Target, the bacterial ribosomal RNA large subunit methyltransferase H: MVRGKEASWVKIVFCFTGKTVKGPVYEIVEDYRARIRKWAGVEIIEAKNLRLQSREGIHLLLSPSGRTLSSEEFADIIQKSMEQAVKHLFFYTGGPSGICKEIASKADMTLSLSAMTFNHQLVRAMLLEQVYRAFTIIRGEPYHK

Starting binder, a 63-residue minibinder: GPPEDDYFRPLLRLAEYLLDKYNSGPLDADAAEEYREAIIALLEYAQRYRDDDEVQDLIARLQ

Co-folded model of the target and the binder:
């Protein structure tokens, strides 16, 4: 683990609307949670009525209508947050009925992980993998390509 | 990098991860179906970014 004397770890907070269904998606989520924890704090919040988190940080909403980013652009967001000593990065995903208006209106950015719409459970697996991939890019680890 | 790499590779990576689990131990019928469906969904999404013969072969083996 390499970090600067005054650098602090960002905490990645995944905020999911509803529980992750046991099975293949759940297994991916837990595996990649463990991988990410080598480099950052990780918290998973699962709530039927997901609300905007009140803790200090940057709030990122995942939506099909959001900006589609390359893996390098996604890594840049995370790296900039760490350089600015941001305490939390919150990632919000909606459920089958979408996301509440408070989160949609107050998110700092709205992002898309793909030009295509995934089902709401597969989005979680993709998100965890993309966050891990971003960290490997930041760290120069041989995983991305 | 190229958009194909930014979407195709993550999708393929996750499908291969699940495929390894699917092949490595006995699953009951319901679990096996869940894994197969998730793997095929990931591969079909990946196929939309790149028409890849290995992806097609994987889908065919699972059906």
């Amino acid at each position: 683990m390499v970090r600067g004397k005054e650098a602090s770890w960002v905490k990645i907070v995944f905020c999911f609307t509803g529980k992750t269904v046991k099975g293949p998606v759940y297994e991916i989520v837990e595996d990649y949670r463990a991988r990410i924890r080598k480099w950052a704090g990780v918290e998973i919040i699962e709530a039927k009525n997901l609300r905007l988190q009140s803790r200090e940080g940057i709030h990122l909403l995942l939506s099909p209508s959001g900006r589609t980013l390359s893996s390098e652009e996604f890594a840049d967001i995370i790296q900039k947050s760490m350089e600015q000593a941001v305490k939390h990065l919150f990632f919000y995903t909606g459920g089958p009925s979408g996301i509440c208006k408070e989160i949609a209106s107050k998110a700092d950015m709205t992002l898309s992980l793909s030009a295509m719409t995934f089902n709401h459970q597969l989005v979680r697996a993709m998100l965890l993998e993309q966050v891990y991939r971003a960290f490997t890019i930041i760290r120069g680890e041989p995983y991305h390509k | 990098g190229p958009p194909e790499d930014d979407y195709f590779r993550p999708l393929l990576r996750l499908a291969e991860y699940l495929l390894d689990k699917y092949n490595s131990g006995p699953l009951d019928a319901d679990a096996a179906e869940e894994y197969r469906e998730a793997i095929i969904a990931l591969l079909e999404y990946a196929q939309r970014y790149r028409d890849d013969d290995e992806v097609q072969d994987l889908i065919a083996r699972l059906q």

The site was a mostly helical face of the target, with hydrophobic Pro24, Ile28, Phe118, Leu122 and Met126 bordered by charged Glu27, Asp31, Glu129 and Arg133. The binder's first helix ran from the target's Ser71 to its Glu27, and the second lay along target Pro24, Leu122 and Phe118. All structures and outcomes here were computed from predicted interfaces, not measured. Each mutant was compared with the parent sequence, the best design up to that point.

Bottom line on D6L/P10G/Y35Q: far poorer predicted binding. In the parent, binder Asp6 hydrogen-bonded to target Ser71, Pro10 lay against target Arg133, and Tyr35 touched target Pro24 and Glu27. The mutant could not be placed reliably, so there were no new contacts to explain the loss.

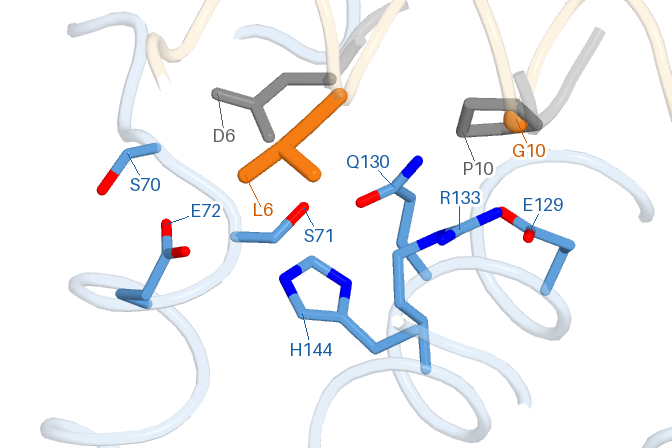
D6L and P10G near target Ser71, Gln130 and Arg133, with old side chains gray, new ones orange and target residues blue. In every panel, a dashed line is a polar contact in that particular model; the text follows the consensus of the predictions, so the two can differ.

The P10K/Y17M/L18V variant was scored, and the predicted verdict was strongly detrimental. Binder Tyr17 and Leu18 had together covered target Ile28, with Tyr17 also hydrogen-bonding to target Asp31. Smaller side chains may have left that patch exposed, and Lys10 could have repelled target Arg133, but again no dependable complex emerged.

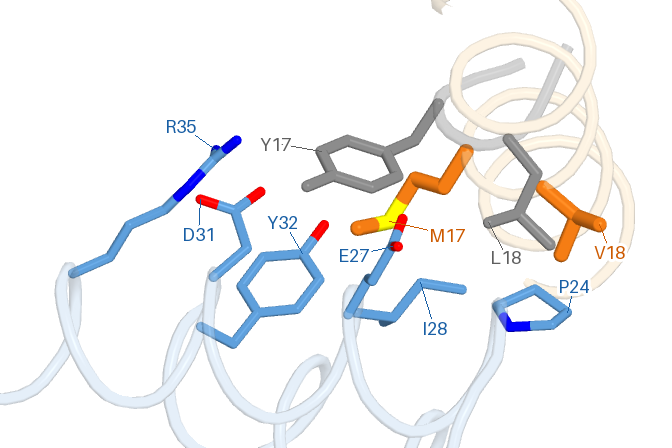
Y17M and L18V beside target Pro24, Ile28 and Asp31.

Following Y7K/L11Q/A38L, the binder was expected to hold the target much less tightly. Lys7 only grazed target Thr68 and Leu113, where tyrosine had packed, and Gln11 hardly reached target Met126. Binder Leu38 added contact with target Leu122. Putting polar groups in place of hydrophobic packing on the first helix probably outweighed that addition.

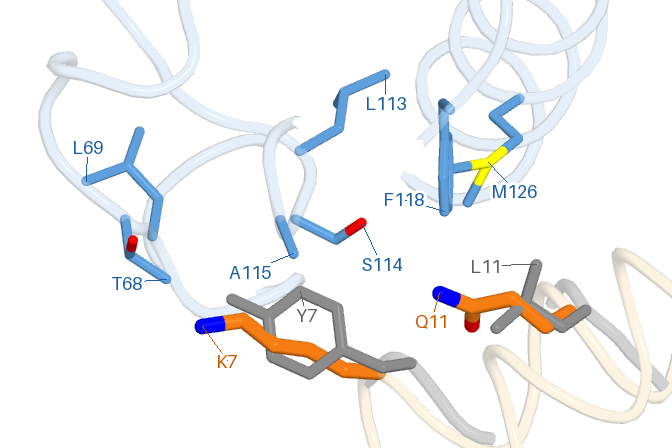
Y7K and L11Q near target Thr68, Leu113 and Met126.

For K21I/Y35F/L42Y, the bottom line was essentially unaffected binding in the model. Binder positions 21 and 35 gave up a salt bridge and a hydrogen bond to target Glu27, while Tyr42 kept its packing on target Leu122 and hydrogen-bonded to that residue's backbone. Either the Glu27 links mattered little or the changes cancelled out. The starting design stayed as parent.

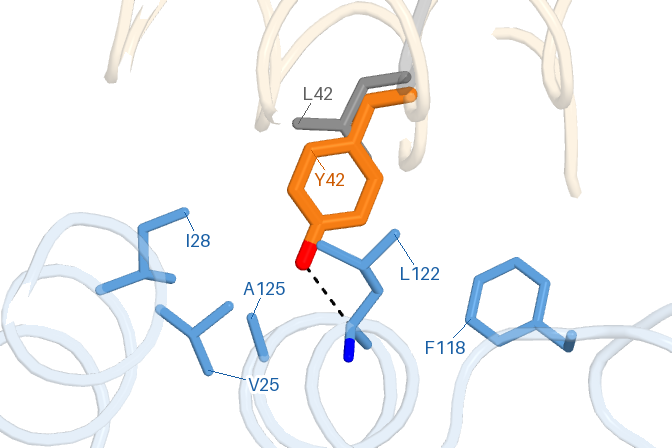
L42Y among target Ile28, Phe118 and Leu122.

Scoring Y17F/Y35W/Y45N gave a computed verdict of detrimental. Binder Phe17 still packed on target Ile28 but could not hydrogen-bond to target Asp31. The bulkier Trp35 spread onto target Gly23, and Asn45 offered target Phe118 a small amide in place of an aromatic ring. The cost could not be assigned to one swap.

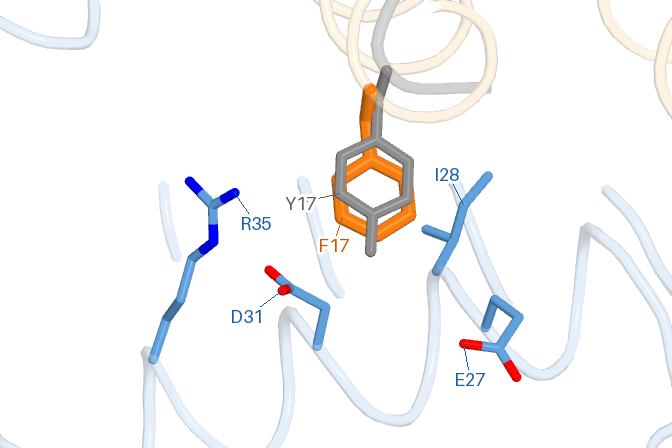
Y17F next to target Glu27, Ile28 and Asp31.

Following P10T/R13T/Y35F, the binder was predicted to bind more tightly, and this mutant became the parent sequence. Binder Thr10 hydrogen-bonded to target Glu129 and Gln130, which proline's side chain cannot do, and removing a proline may also have eased the helix. The short Thr13 lost arginine's hydrogen bond to the backbone of target Tyr143, while Phe35 stayed on target Pro24. Binder Pro3 also settled against target Leu69 and Ser70. Y35F had already appeared in a neutral mutant, suggesting that the gain came from the first helix.

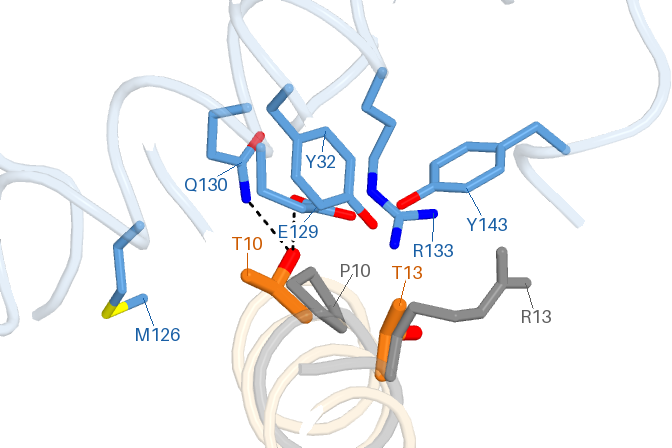
P10T and R13T near target Glu129, Gln130, Arg133 and Tyr143.

Bottom line on D6Y/L11F/L18F: much poorer modelled binding. No trustworthy arrangement of the two proteins was found. In the parent, binder Leu11 rested on target Phe118 and Met126, Leu18 on target Pro24 and Ile28, and Asp6 on target Ser71. Aromatic rings may have been too large for one or more of these spaces.

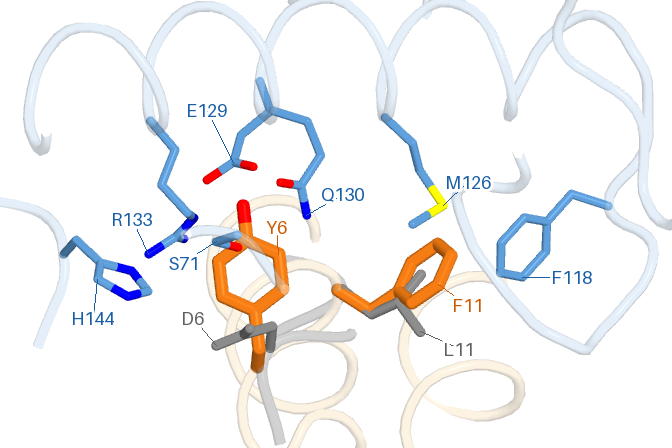
D6Y and L11F, laid onto the parent's pose, near target Ser71, Phe118 and Met126.

The Y7H/F35L/A41F variant was scored as strongly detrimental to predicted binding. Binder His7 hydrogen-bonded to the backbone of target Leu113 but lost target Thr68 and Ser114, and Leu35 kept only target Pro24. Phe41 reached target Phe118 and Leu122, which alanine had not. Since binder Ala38 came away from target Pro24, the added bulk may have propped the second helix off the surface.

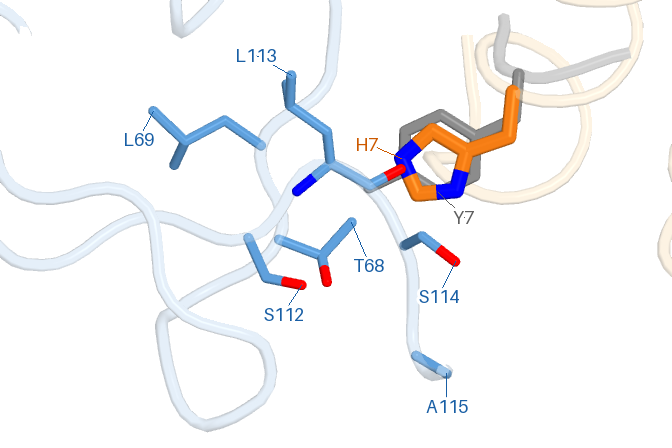
Y7H beside target Thr68, Leu113 and Ser114.

After Y7R/F35Q/Y49F, the binder was expected to bind less tightly. Arg7 hydrogen-bonded to target Gln130 and the backbone of target Leu69 and Leu113, while Phe49 traded hydrogen bonds at target Ser114 and Ala115 for packing that extended to target Phe118. Gln35 merely brushed target Pro24. Losing the ring there was a plausible cost, as was desolvating a charge at binder position 7.

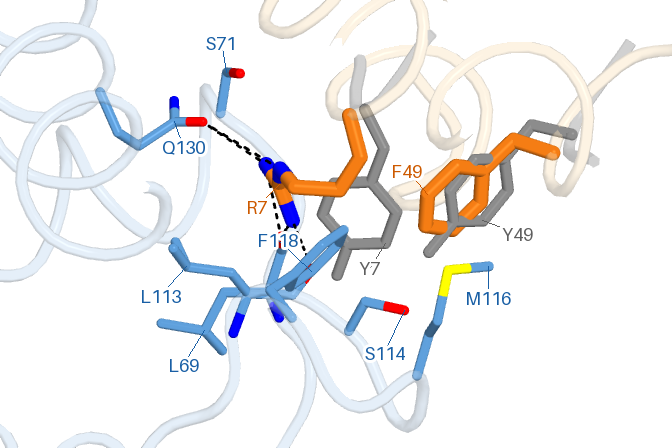
Y7R and Y49F near target Leu69, Leu113, Ser114 and Phe118.

Bottom line on R9D/A38T/L42F: improved predicted binding, and the swaps were carried forward into a new parent sequence. Binder Arg9 had hydrogen-bonded to the backbone of target Lys145 but sat close to the like-charged target Arg133. Asp9 had little contact with either and removed that repulsion. Thr38 stayed on target Pro24, and Phe42 bridged target Leu122 and Ile28, where leucine had reached only Leu122. Charge relief and fuller hydrophobic packing could both have contributed.

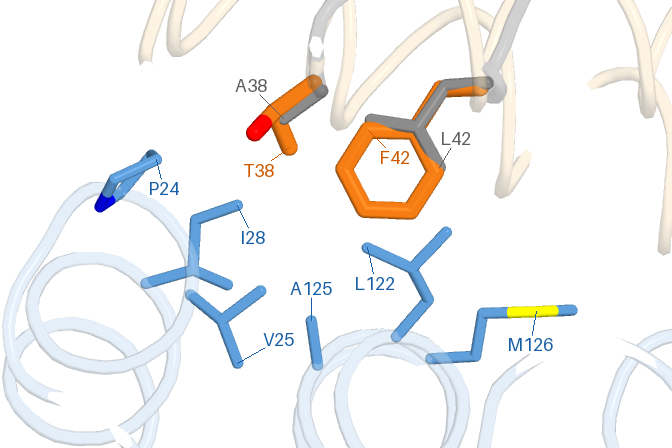
L42F and A38T against target Pro24, Ile28 and Leu122.

Scoring G1S/Y7M/Y17F returned a predicted verdict of inconsequential. Binder Ser1 kept the backbone hydrogen bond to target Glu72, which needs no particular side chain. Met7 lost tyrosine's hydrogen bonds to the target backbone at Leu69 and Ser112 but packed on target Leu113 and Met126. Phe17 remained on target Ile28 and Asp31, suggesting that the ring mattered more than the hydroxyl.

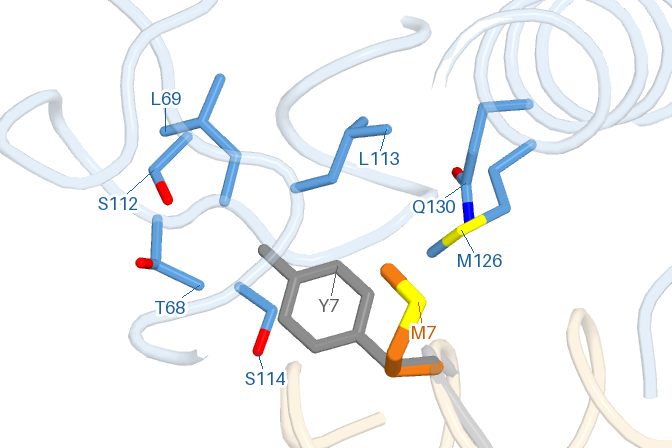
Y7M among target Leu69, Ser112, Leu113 and Met126.

Following P3V/Y7A/T38V, the binder was predicted to bind about as tightly as the parent sequence. Val3 covered the same stretch as proline, target Thr68 to Ser70, and Val38 took threonine's place on target Pro24. Ala7 made no lasting contact. Tyr7 therefore seemed dispensable, so the earlier losses with swaps there more likely reflected an unsuitable replacement or the accompanying swaps.

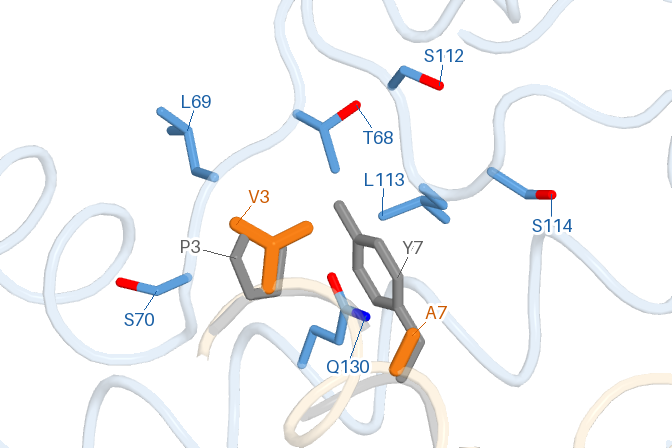
P3V and Y7A near target Thr68, Leu69, Ser70 and Leu113.

For T10N/E34Q/Y49F, the computed bottom line was little change in binding. Binder Asn10 preserved the hydrogen bond to target Glu129, and Gln34 lay on target Pro24 as glutamate had. Phe49 could not hydrogen-bond to target Ser114 but packed against it and target Met116. Each swap retained much of the original contact.

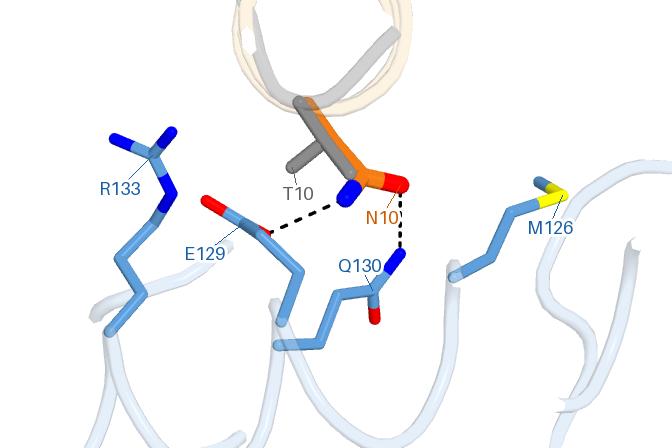
T10N beside target Met126, Glu129 and Gln130.

The T10G/E16R/Y49I variant was scored, and its modelled effect was inconsequential. Binder Gly10 lost the hydrogen bond to target Glu129, Ile49 left target Ser114, and position 16 stayed clear of the target. Binder Leu14 gained target Tyr32 and Tyr45 hydrogen-bonded to the backbone of target Asn119, perhaps compensating. The Thr10 hydrogen bond was evidently not essential, leaving open whether the earlier gain owed more to losing Pro10 or Arg13.

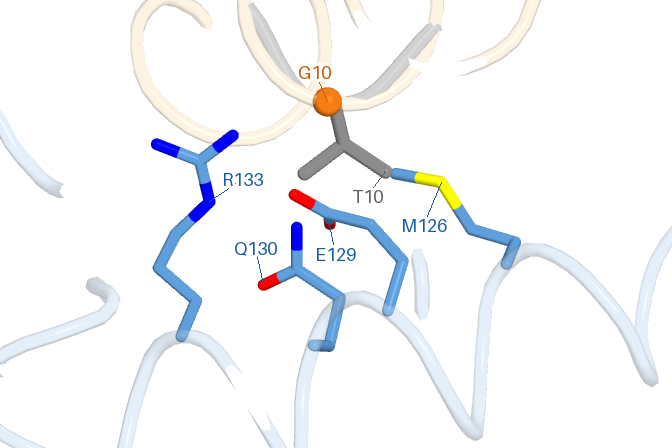
T10G near target Met126, Glu129 and Arg133.

With D6N/T10V/Y17K, the binder was expected to bind less tightly. Asn6 still hydrogen-bonded to the side chain of target Ser71 but no longer to its backbone, and Val10 set a nonpolar group against target Glu129. Lys17 formed a salt bridge with target Asp31, but it left target Ile28 and approached the positive target Arg35. The salt bridge may have been poor payment for the ring's packing.

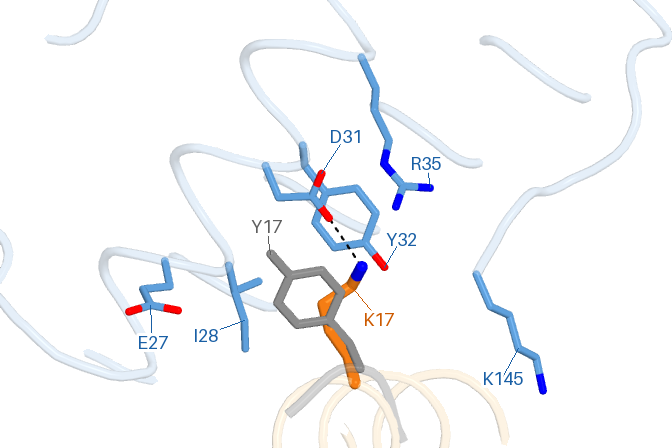
Y17K among target Ile28, Asp31, Tyr32 and Arg35.

Bottom line on D9E/Y17F/Y49M: predicted binding about the same. Binder Glu9 kept the negative charge and only skimmed target Arg133. Phe17 packed on target Glu27, Ile28 and Asp31, and Met49 shifted from target Ser114 to Met116. Once more, neither tyrosine hydroxyl appeared necessary.

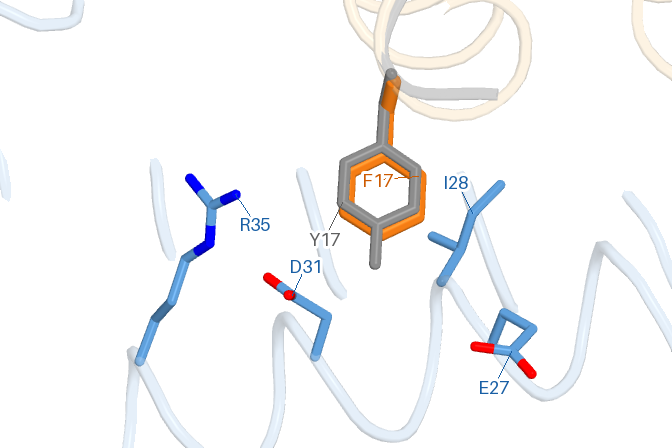
Y17F against target Glu27, Ile28 and Asp31.

Scoring Y7T/T10Y/L14F gave a strongly detrimental predicted verdict. Binder Thr7 lost steady contact with the target. Tyr10 packed on target Met126, Glu129 and Gln130, and Phe14 met the same partners as leucine, target Ile28, Ala125, Met126 and Glu129. Meanwhile binder Gly1 and Pro3 lost contacts around target Leu69 to Glu72. Since losing the contacts of Tyr7 had been tolerated before, the two large rings probably levered the helix out of position.

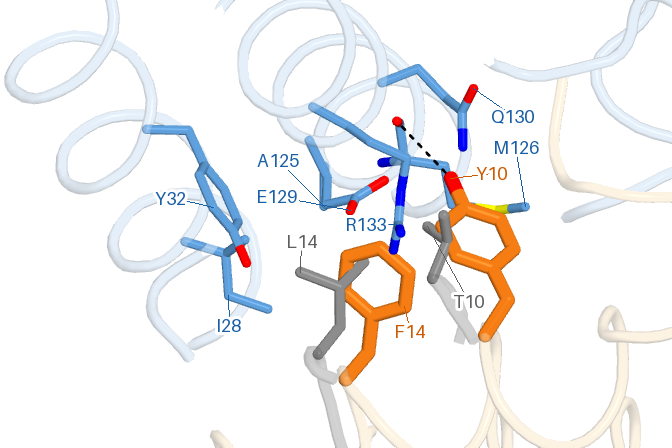
L14F and T10Y against target Ile28, Ala125, Met126 and Glu129.

Following G1D/L14V/L18K, the binder was predicted to bind far less tightly. The model gave no reliable placement, so any explanation rested on the parent's contacts. Val14 would have shortened a central hydrophobic side chain, Lys18 would have put a charge against target Pro24 and Ile28, and Asp1 would have sat near the like-charged target Glu72.

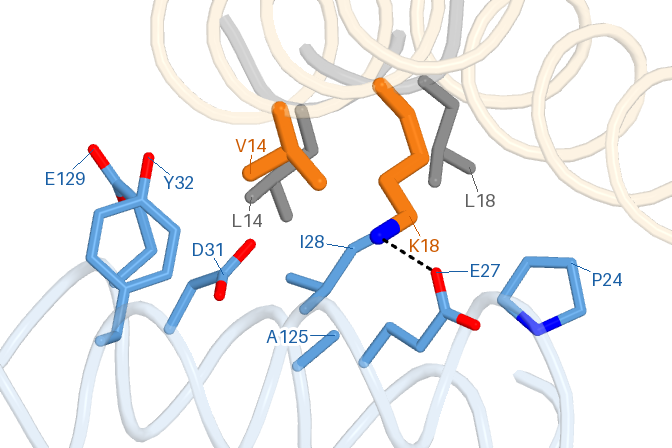
L14V and L18K near target Pro24, Ile28 and Ala125.

Bottom line on D6G/Y17F/Y45F: computed binding largely unaffected. Binder Gly6 gave up the hydrogen bonds to target Ser71, but also removed a negative charge near target Glu72, and the two may have balanced. Phe17 held target Ile28 again, and Phe45 packed on target Phe118 and Met116. Both aromatic positions appeared to work without a hydroxyl.

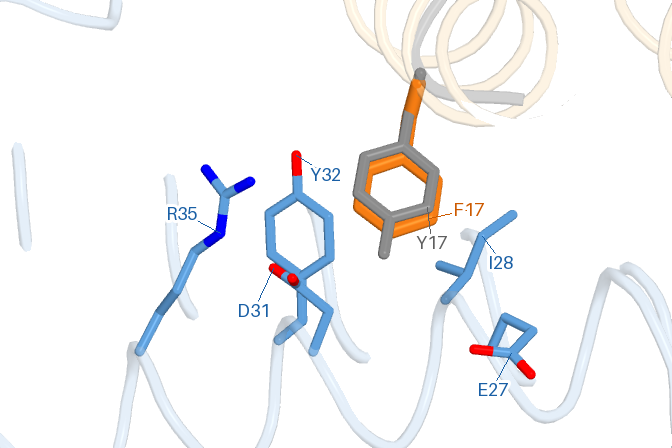
Y17F near target Glu27, Ile28, Asp31 and Arg35.

The best design carried R9D/P10T/R13T/Y35F/A38T/L42F. It had a confidently modelled interface and was predicted to bind far better than the start.

Final sequence: GPPEDDYFDTLLTLAEYLLDKYNSGPLDADAAEEFRETIIAFLEYAQRYRDDDEVQDLIARLQ

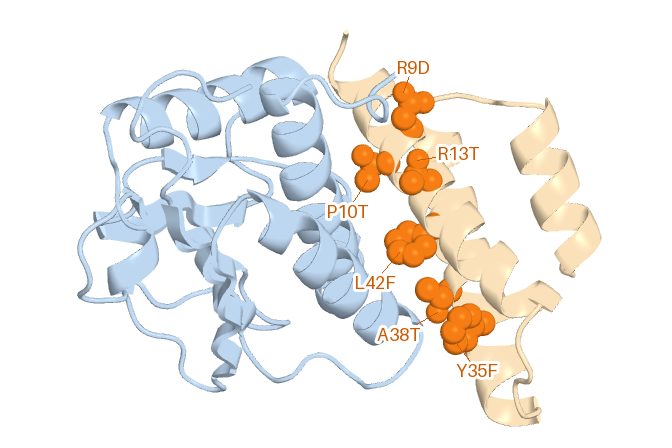
The final complex, with the target pale blue, the binder pale orange and side chains that differ from the start as orange spheres.

Overall, the predictions favored a well-fitted hydrophobic core. Binder Leu11, Leu14 and Leu18 covered target Met126, Ala125, Ile28 and Pro24, and every mutant that made one of them larger, smaller or polar fared far worse, though always alongside other swaps. Aromatic rings were favored around them: Tyr or Phe at binder position 17 on target Ile28, Phe at 35 on target Pro24, Phe at 42 between target Ile28 and Leu122, and Tyr or Phe at 45 on target Phe118.

Near target Glu129 and Arg133, the models preferred an acidic residue at binder position 9, Thr, Asn or Gly at 10, and Thr at 13 to the original arginines and proline. Thr or Val suited binder position 38. Peripheral hydrogen bonds from binder positions 6, 7, 17 and 49 could be given up at little predicted cost. The changes to avoid, judging from the combined swaps, were bulky side chains at binder positions 6, 10 and 41, positive charge at 7, and polar replacements for the leucines or for the rings at 17, 35 and 45.